# Nanobody substitutions against a Kineosporia SMI1/KNR4 family protein

Target, an SMI1/KNR4 family protein from Kineosporia: MPDQQPLTVEEWQAFLTEFSRRVLTSPEQTVDRFDPTTELGFVTVPRFSPEVLEKSWLGSDPCSESDIAAAEARLGRALPSRFRNFYLVSNGWTDAGRYGEDVWPIEKIDWLRNADPELVEVWLEVYDEDEATILKTSLLIGYADGGAGDYWLLKPPSTDTDSEWTAYQWGPGSAGDPEPYENFAVLMSEYFDEVVVEG

Starting nanobody: QVQLVETGGGLVQAGGSLRLSCATSGFTYNILVSGWYRQAPGKERELVASISSNGRIKYADSVKGRFTISRDNAKNTISLEMNSLKPDDTAVYYCNILQLGLNSKQNWGQGTQVTVSS

The two are predicted to dock like this:
Amino acid sequence: MPDQQPLTVEEWQAFLTEFSRRVLTSPEQTVDRFDPTTELGFVTVPRFSPEVLEKSWLGSDPCSESDIAAAEARLGRALPSRFRNFYLVSNGWTDAGRYGEDVWPIEKIDWLRNADPELVEVWLEVYDEDEATILKTSLLIGYADGGAGDYWLLKPPSTDTDSEWTAYQWGPGSAGDPEPYENFAVLMSEYFDEVVVEG
Amino acid sequence: QVQLVETGGGLVQAGGSLRLSCATSGFTYNILVSGWYRQAPGKERELVASISSNGRIKYADSVKGRFTISRDNAKNTISLEMNSLKPDDTAVYYCNILQLGLNSKQNWGQGTQVTVSS
């Protein structure tokens, strides 16, 4: 498999174009949506809107440099290059992960402790110091409810000497612990690598 | 509506045992963490024991080896077996659950009094 660690804006554009092609042409063209009015508790609907299919793009318009600067000021921290450059290509991404995680628009991302404070409070009592530090210090960049709850996190390094942040996928509703990935691009490539699975 | 109902509190002599039970109902999402907390007069509420969806169990140092938490998913109950009770265990005991969700919320029972006499 080719290395799927985009860094530059050009590399992100190429990667996300192919990502969209794979997902939009995958065998999975429907999705189950929760619906308590049905006997089974769900209804099967088309996975993609006609607009998404016509545009062949799972993202939105790019962020400007000023959009990114405003987010960094709000967060109190400069974003790592791979993650920052993703936003220069698309302000968020739909169907980014295998469990239906989205990457949020840049104005929505926030530290996990701010975004879901009771989750953090309770899980700090559950986890040992290493996992607790992940929850206390990570940026929440995406989520999928999916019945199991899947959180995408970026943890800054403990020192400012590293340029990239460790990414985590955390599905506590599926009995999961935070699973590490080297950086945001590696996390994004997980589903990308899986999408066209030969039957 | 989420409801948590504790039972099993009461007065017991030091060295004795009690079993607390919490019946849970009305939750919409998966329960991620279930726990027992306690609060003695004039003190902060503290974790006694928790059991999480990913199989982790945690006890306060002061109760390790004496208390056992368990969860019965078929009956939707959370239990706390308390053995070798000490006067310092005297408190109101609250059961608690954290449901899955983006803006997760803890849910608390009304509490049950445990009094341990010398």
């Amino acid at each position: 498999m080719p290395d799927q660690q985009p860094l530059t804006v050009e590399e992100w554009q190429a990667f996300l174009t192919e990502f969209s092609r794979r997902v939009l042409t995958s065998p999975e063209q429907t999705v189950d949506r929760f619906d308590p009015t049905t006997e089974l508790g769900f209804v099967t609907v088309p996975r993609f809107s006609p607009e998404v299919l016509e545009k062949s793009w799972l993202g939105s318009d790019p962020c400007s440099e000023s959009d990114i600067a405003a987010a960094e000021a709000r967060l109190g921290r400069a974003l790592p290059s791979r993650f920052r450059n993703f936003y220069l290509v698309s302000n968020g991404w739909t169907d980014a992960g295998r469990y239906g995680e989205d990457v949020w628009p840049i104005e929505k991302i926030d530290w996990l402790r701010n975004a879901d404070p009771e989750l953090v409070e309770v899980w700090l009592e559950v986890y040992d110091e290493d996992e607790a530090t992940i929850l206390k210090t990570s940026l929440l960049i995406g989520y999928a409810d999916g019945g199991a709850g899947d959180y995408w996190l970026l943890k800054p390094p403990s020192t400012d000497t590293d340029s990239e942040w460790t990414a985590y996928q955390w599905g506590p509703g599926s009995a999961g612990d935070p699973e590490p990935y080297e950086n945001f691009a590696v996390l994004m490539s997980e589903y990308f690598d899986e999408v066209v699975v030969e039957g | 509506q989420v409801q948590l109902v504790e039972t099993g509190g009461g007065l017991v002599q030091a060295g004795g045992s009690l079993r607390l039970s919490c019946a849970t109902s009305g939750f919409t999402y998966n329960i991620l963490v279930s726990g027992w907390y306690r609060q003695a007069p004039g003190k902060e509420r503290e974790l006694v024991a928790s059991i999480s969806s990913n199989g982790r169990i945690k006890y306060a140092d002061s109760v390790k080896g004496r208390f056992t938490i368990s969860r019965d998913n078929a009956k939707n109950t959370i239990s706390l077996e308390m053995n070798s009770l000490k006067p310092d265990d005297t408190a109101v005991y609250y059961c608690n659950i954290l449901q899955l969700g983006l803006n997760s919320k803890q849910n608390w029972g009304q509490g049950t009094q445990v009094t341990v006499s010398s």

The site centered on a helical stretch of the target around Glu118 to Val126, flanked by loops and by strands carrying Tyr143 and Tyr151. All structures and outcomes here were computed, not measured in a laboratory. Numbering is sequential along each chain, without an antibody scheme. Each mutant was built on and compared with the reference, the best design up to that point.

## 1. Serine 104 to methionine

In the binder's CDR3, Ser104 hydrogen-bonded to target Asp116 through both backbone and side chain, and lay against Leu119. In the model, methionine appeared to leave the binder worse at binding. No reliable pose emerged. Methionine lacks a hydroxyl, so it probably gave up a bond to the aspartate while adding bulk.

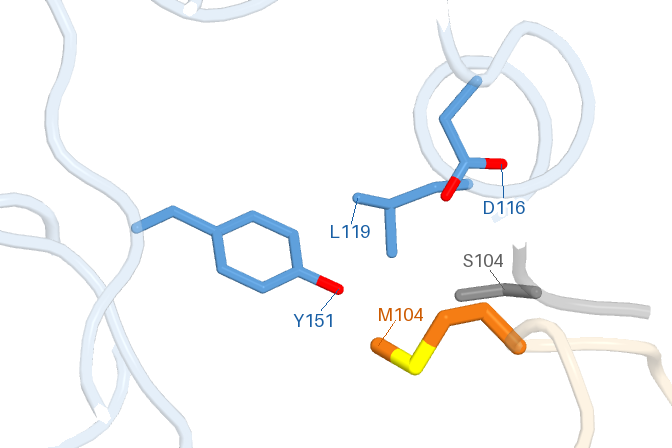
Serine 104 to methionine near target Asp116, Leu119 and Tyr151, with the old side chain gray, the new one orange and target residues blue. These views use one predicted model apiece and draw its polar contacts as dashes; the text follows the consensus of the predictions, so the two can differ.

## 2. Serine 52 to glutamate

The binder's Ser52, in CDR2, rested against target Trp123 and Val126. Glutamate was expected to leave binding about the same, and the reference was kept. Glu52 leaned on target Tyr127 instead, and binder Arg56 gained a hydrogen bond to that ring's hydroxyl or backbone. Binder Val33 and Asn54 lost packing, so gains and losses may have cancelled.

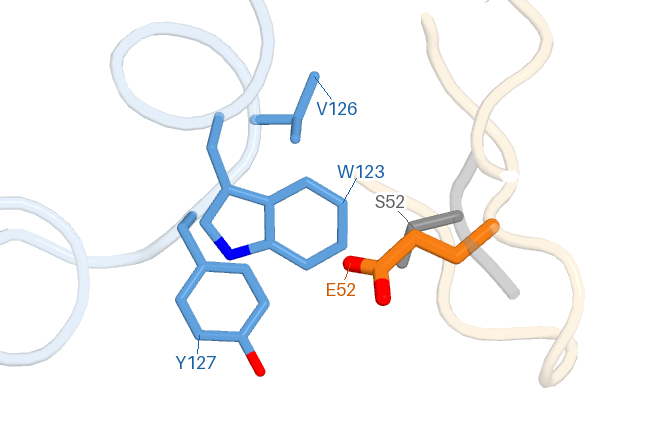
Serine 52 to glutamate beside target Trp123, Val126 and Tyr127.

## 3. Glycine 101 to asparagine

Gly101, in the binder's CDR3, only grazed target Asp116, Tyr143 and Tyr151. Predicted affinity was lower with asparagine, and the complex could not be modelled confidently. Such light contacts explain little, though the loop may have needed glycine's small size or unusual backbone freedom.

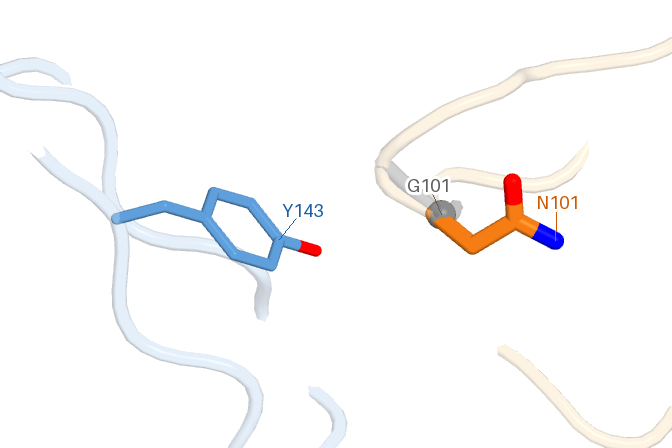
Glycine 101 to asparagine near target Tyr143.

## 4. Asparagine 103 to tyrosine

The binder's Asn103, also in CDR3, made marginal contact with target Asp116. Tyrosine appeared to make the modelled nanobody a poorer binder. Its placement was uncertain; a large aromatic ring may have fitted badly at this bend.

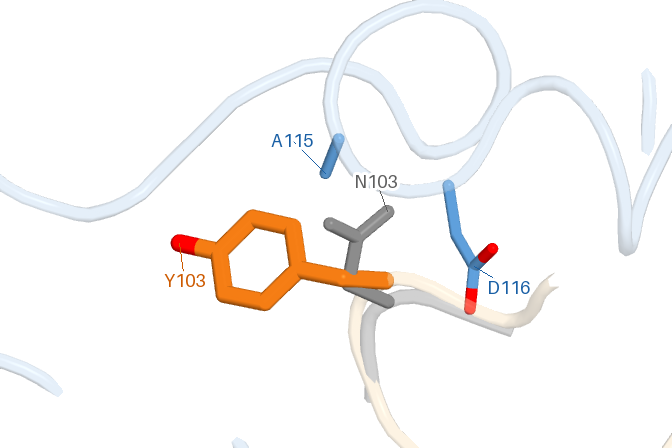
Asparagine 103 to tyrosine near target Ala115 and Asp116.

## 5. Tyrosine 29 to lysine and leucine 98 to valine

On the binder, Tyr29 in CDR1 brushed target Asp145, while Leu98 in CDR3 sat against Leu119 and Val122. Together the substitutions were expected to weaken binding, and they gave no dependable pose. Valine might have fallen short of the helix's hydrophobic face, but its effect could not be separated from the lysine's.

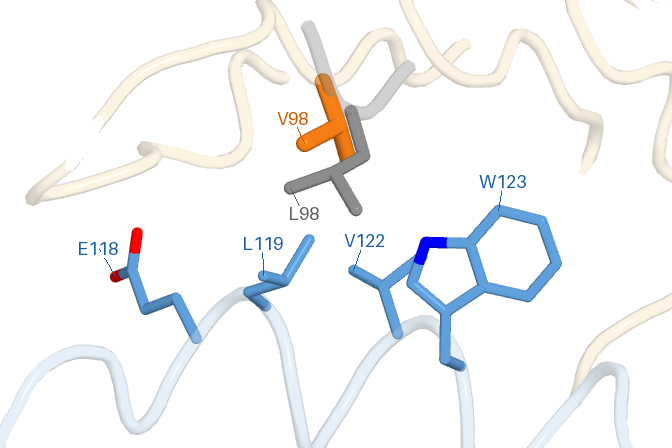
Leucine 98 to valine facing target Glu118, Leu119, Val122 and Trp123.

## 6. Serine 50 to threonine and leucine 98 to proline

The binder's Ser50, in CDR2, lightly met target Glu125 and Val126, and Leu98 covered Leu119 and Val122. Computed affinity fell below the reference, with no trustworthy pose. Proline shortens the side chain and removes a backbone hydrogen-bond donor, which could have disturbed the base of CDR3. Threonine may also have contributed.

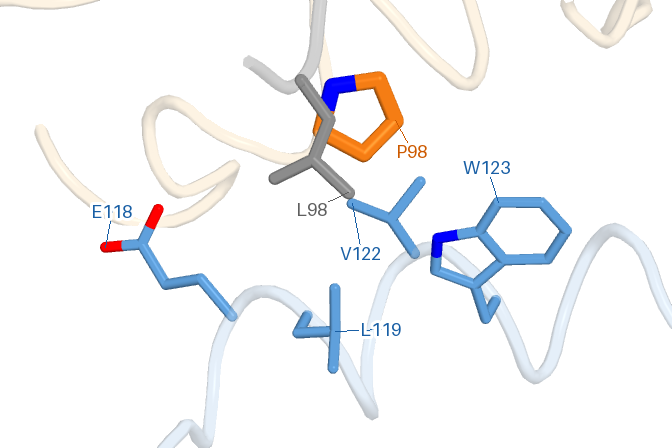
Leucine 98 to proline, laid onto the earlier design's pose, with target Glu118, Leu119, Val122 and Trp123.

## 7. Asparagine 103 to proline

The binder's Asn103 was still only skimming target Asp116. In the model, proline left the binder far better at binding, and this mutant became the reference. Pro103 packed against Asp116. Binder Leu98 and Gln106 both gained packing on target Glu118, and Gln106 added a hydrogen bond to it. Unlike tyrosine, proline is compact and restricts the backbone, so it plausibly held CDR3 in a shape that suited the helix.

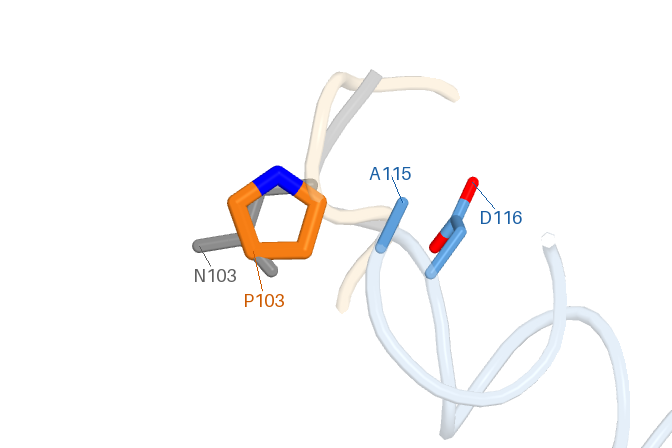
Asparagine 103 to proline beside target Ala115 and Asp116.

## 8. Serine 104 to phenylalanine

The binder's Ser104 retained its hydrogen bonds to target Asp116 and its contact with Leu119. Phenylalanine was expected to make binding much weaker, and no convincing pose was found. As with methionine, a larger nonpolar group had replaced the hydroxyl, suggesting that this spot suited a small hydrogen-bond donor.

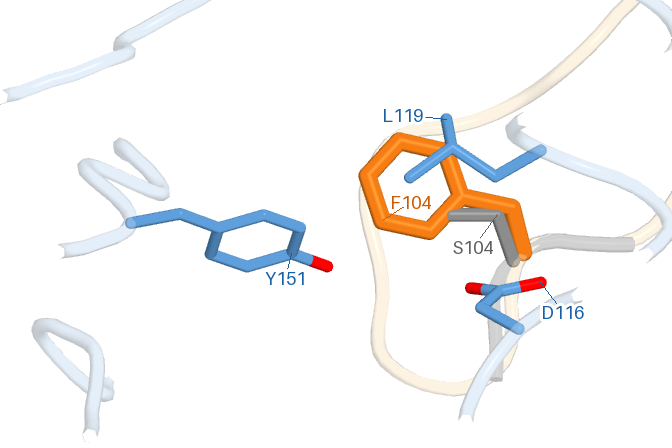
Serine 104 to phenylalanine near target Asp116, Leu119 and Tyr151.

## 9. Arginine 56 to leucine

Arg56, in the binder's CDR2, lay along target Val126 and Tyr127 and formed salt bridges with Glu131 and Asp177. Predicted affinity was similar with leucine, so the reference stood. Leu56 kept the packing without the salt bridges. Binder Lys58 gained contact with target Val126, and the Gly101 backbone bonded to target Tyr151. Either the charge pairs added little or these gains offset them.

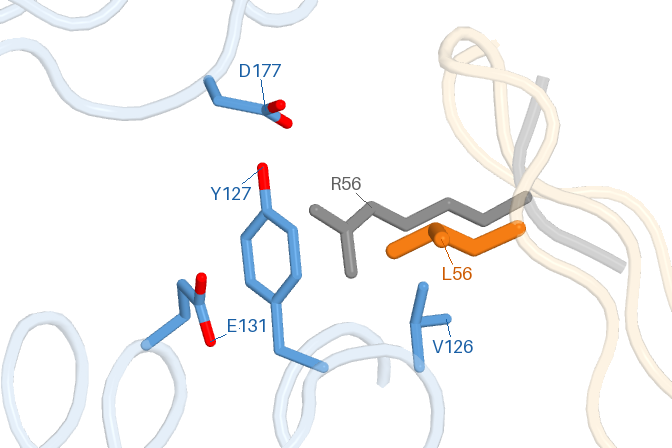
Arginine 56 to leucine among target Val126, Tyr127, Glu131 and Asp177.

## 10. Leucine 100 to histidine

Leu100, in the binder's CDR3, nestled against target Gly147, Ala148, Gly149 and Tyr151. Histidine appeared to worsen binding in the model. His100 hydrogen-bonded to target Tyr143 and packed on it, Gly149 and Tyr151, but left Gly147 and Ala148. Binder Leu102 reached target Leu140, while binder Asn30 and Asn54 lost hydrogen bonds to Gly173 and Asp177. In this background, the losses may have outweighed the gains.

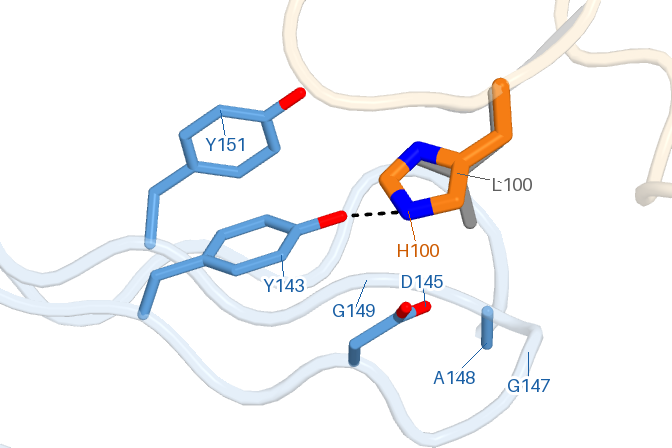
Leucine 100 to histidine near target Tyr143, Gly149 and Tyr151.

## 11. Leucine 98 to methionine

The binder's Leu98 now contacted target Glu118, Leu119 and Val122. Methionine was expected to weaken binding greatly, and the pose became unreliable. Because methionine is also hydrophobic, leucine's branched shape probably mattered. That reading was consistent with the earlier valine and proline mutants.

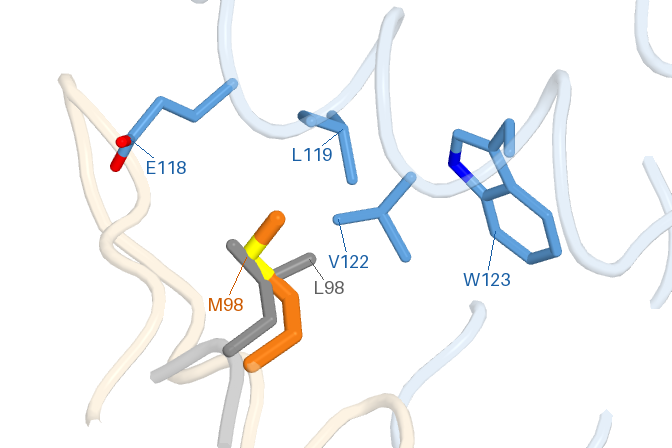
Leucine 98 to methionine facing target Glu118, Leu119, Val122 and Trp123.

## 12. Serine 52 to aspartate

The binder's Ser52 still touched target Trp123 and Val126. Computed affinity was higher with aspartate, which was carried into the reference alongside Pro103. Asp52 packed against target Tyr127 and hydrogen-bonded to it. Binder Tyr29, Tyr37 and Ser50 gained contacts with target Phe34, Glu125 and Val126 respectively, although binder Val33 lost packing and Asn30 lost a hydrogen bond. Glutamate had made no such bond to Tyr127, so the shorter side chain may have placed the carboxylate better.

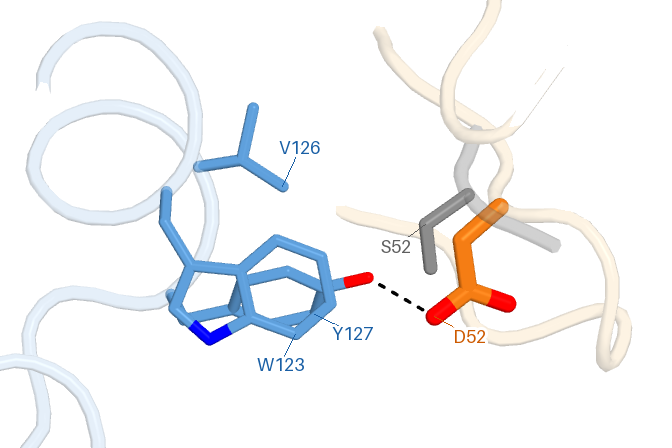
Serine 52 to aspartate beside target Trp123, Val126 and Tyr127.

## 13. Arginine 56 to asparagine and lysine 58 to leucine

In the binder's CDR2, Arg56 lay on target Tyr127 and paired with Glu131 and Asp177, while Lys58 bonded to the Glu125 backbone and touched Val126. In the model, the pair left the binder far worse at binding, without a credible pose. Removing two positive charges beside an acidic surface may have been costly. Leucine had been tolerated at 56, but neither of these substitutions was tested alone.

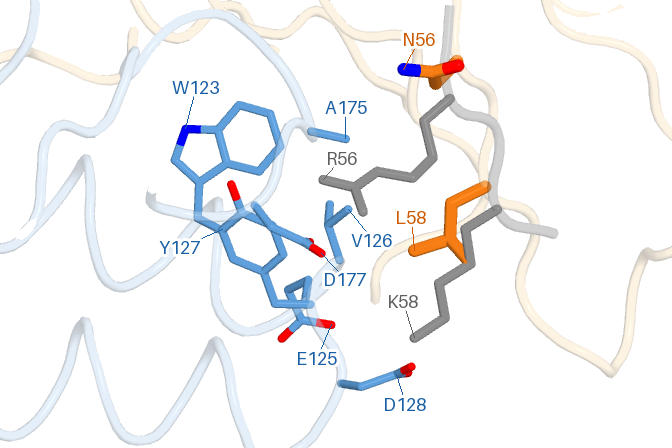
Arginine 56 to asparagine and lysine 58 to leucine near target Glu125, Val126, Tyr127 and Asp177.

## 14. Tyrosine 29 to serine and leucine 100 to histidine

The binder's Tyr29 rested on target Phe34 and Gly147, and Leu100 on Tyr151. The two substitutions were expected to tighten binding, and both joined the reference. Ser29 made no lasting contact, while His100 packed on target Gly149 and hydrogen-bonded to Tyr151. Binder Val33 and Leu98 gained packing on target Trp123, and binder Asn54 bonded to the Ser174 backbone. Histidine alone had fared worse, so its value seemed to depend on context, perhaps on Ser29 or Asp52. Neither substitution could be credited separately.

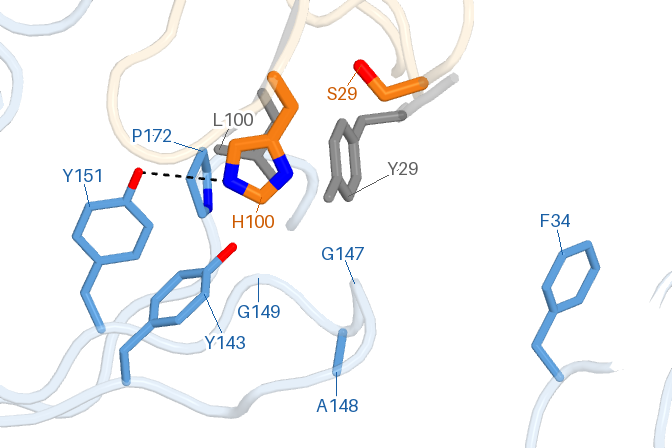
Tyrosine 29 to serine and leucine 100 to histidine with target Phe34, Gly147, Gly149 and Tyr151.

## 15. Asparagine 54 to glutamine and glutamine 106 to arginine

The binder's Asn54, in CDR2, bonded to the backbone of target Gly173 and Ser174 and touched Ala175. Its Gln106, in CDR3, hydrogen-bonded to target Glu118 and Glu121 and packed on Glu118 and Val122. Predicted affinity was similar, and the reference was retained. Arg106 formed salt bridges with target Glu121 and Glu125, and binder Ser53 and His100 gained hydrogen bonds. However, Gln54 lost the Ser174 bond and binder Arg56 lost its bridge to Glu131, possibly evening out the exchange.

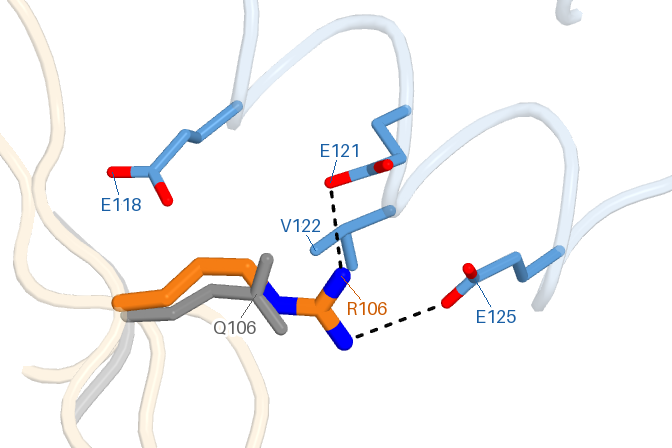
Glutamine 106 to arginine beside target Glu118, Glu121, Val122 and Glu125.

## The best design

Mutant 14 was the best overall, carrying Ser29, Asp52, His100 and Pro103. It was predicted to bind far better than the starting nanobody, with a confidently modelled interface.

Final sequence: QVQLVETGGGLVQAGGSLRLSCATSGFTSNILVSGWYRQAPGKERELVASIDSNGRIKYADSVKGRFTISRDNAKNTISLEMNSLKPDDTAVYYCNILQHGLPSKQNWGQGTQVTVSS

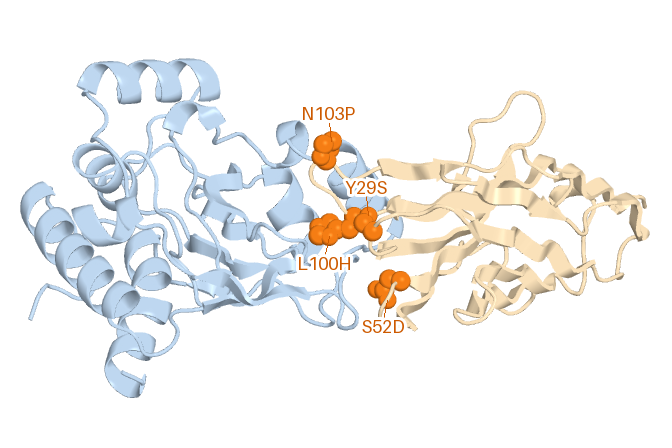
The final complex, with the target pale blue, the binder pale orange and side chains that differ from the start as orange spheres.

## What the target wanted from a binder

The predictions favored hydrophobic cover for target Leu119, Val122 and Trp123, supplied by binder Leu32, Val33 and Leu98, with Leu102 reaching target Trp104, Leu140 and Tyr143. In the binder's CDR3, they favored leucine at 98, glycine at 101, proline at 103 and a small hydrogen-bonding serine at 104 facing target Asp116. Histidine at 100 was favored only in the design that also carried Ser29 and Asp52.

Around that core, the models favored polar partners: binder Asp52 for target Tyr127, Lys105 and Gln106 for target Glu118, and Tyr37 and Lys58 for target Glu125. More salt bridges did not reliably mean higher predicted affinity. The predictions argued against bulky side chains at binder positions 103 and 104, replacing Leu98 or Gly101, and removing the positive charges at 56 and 58 together.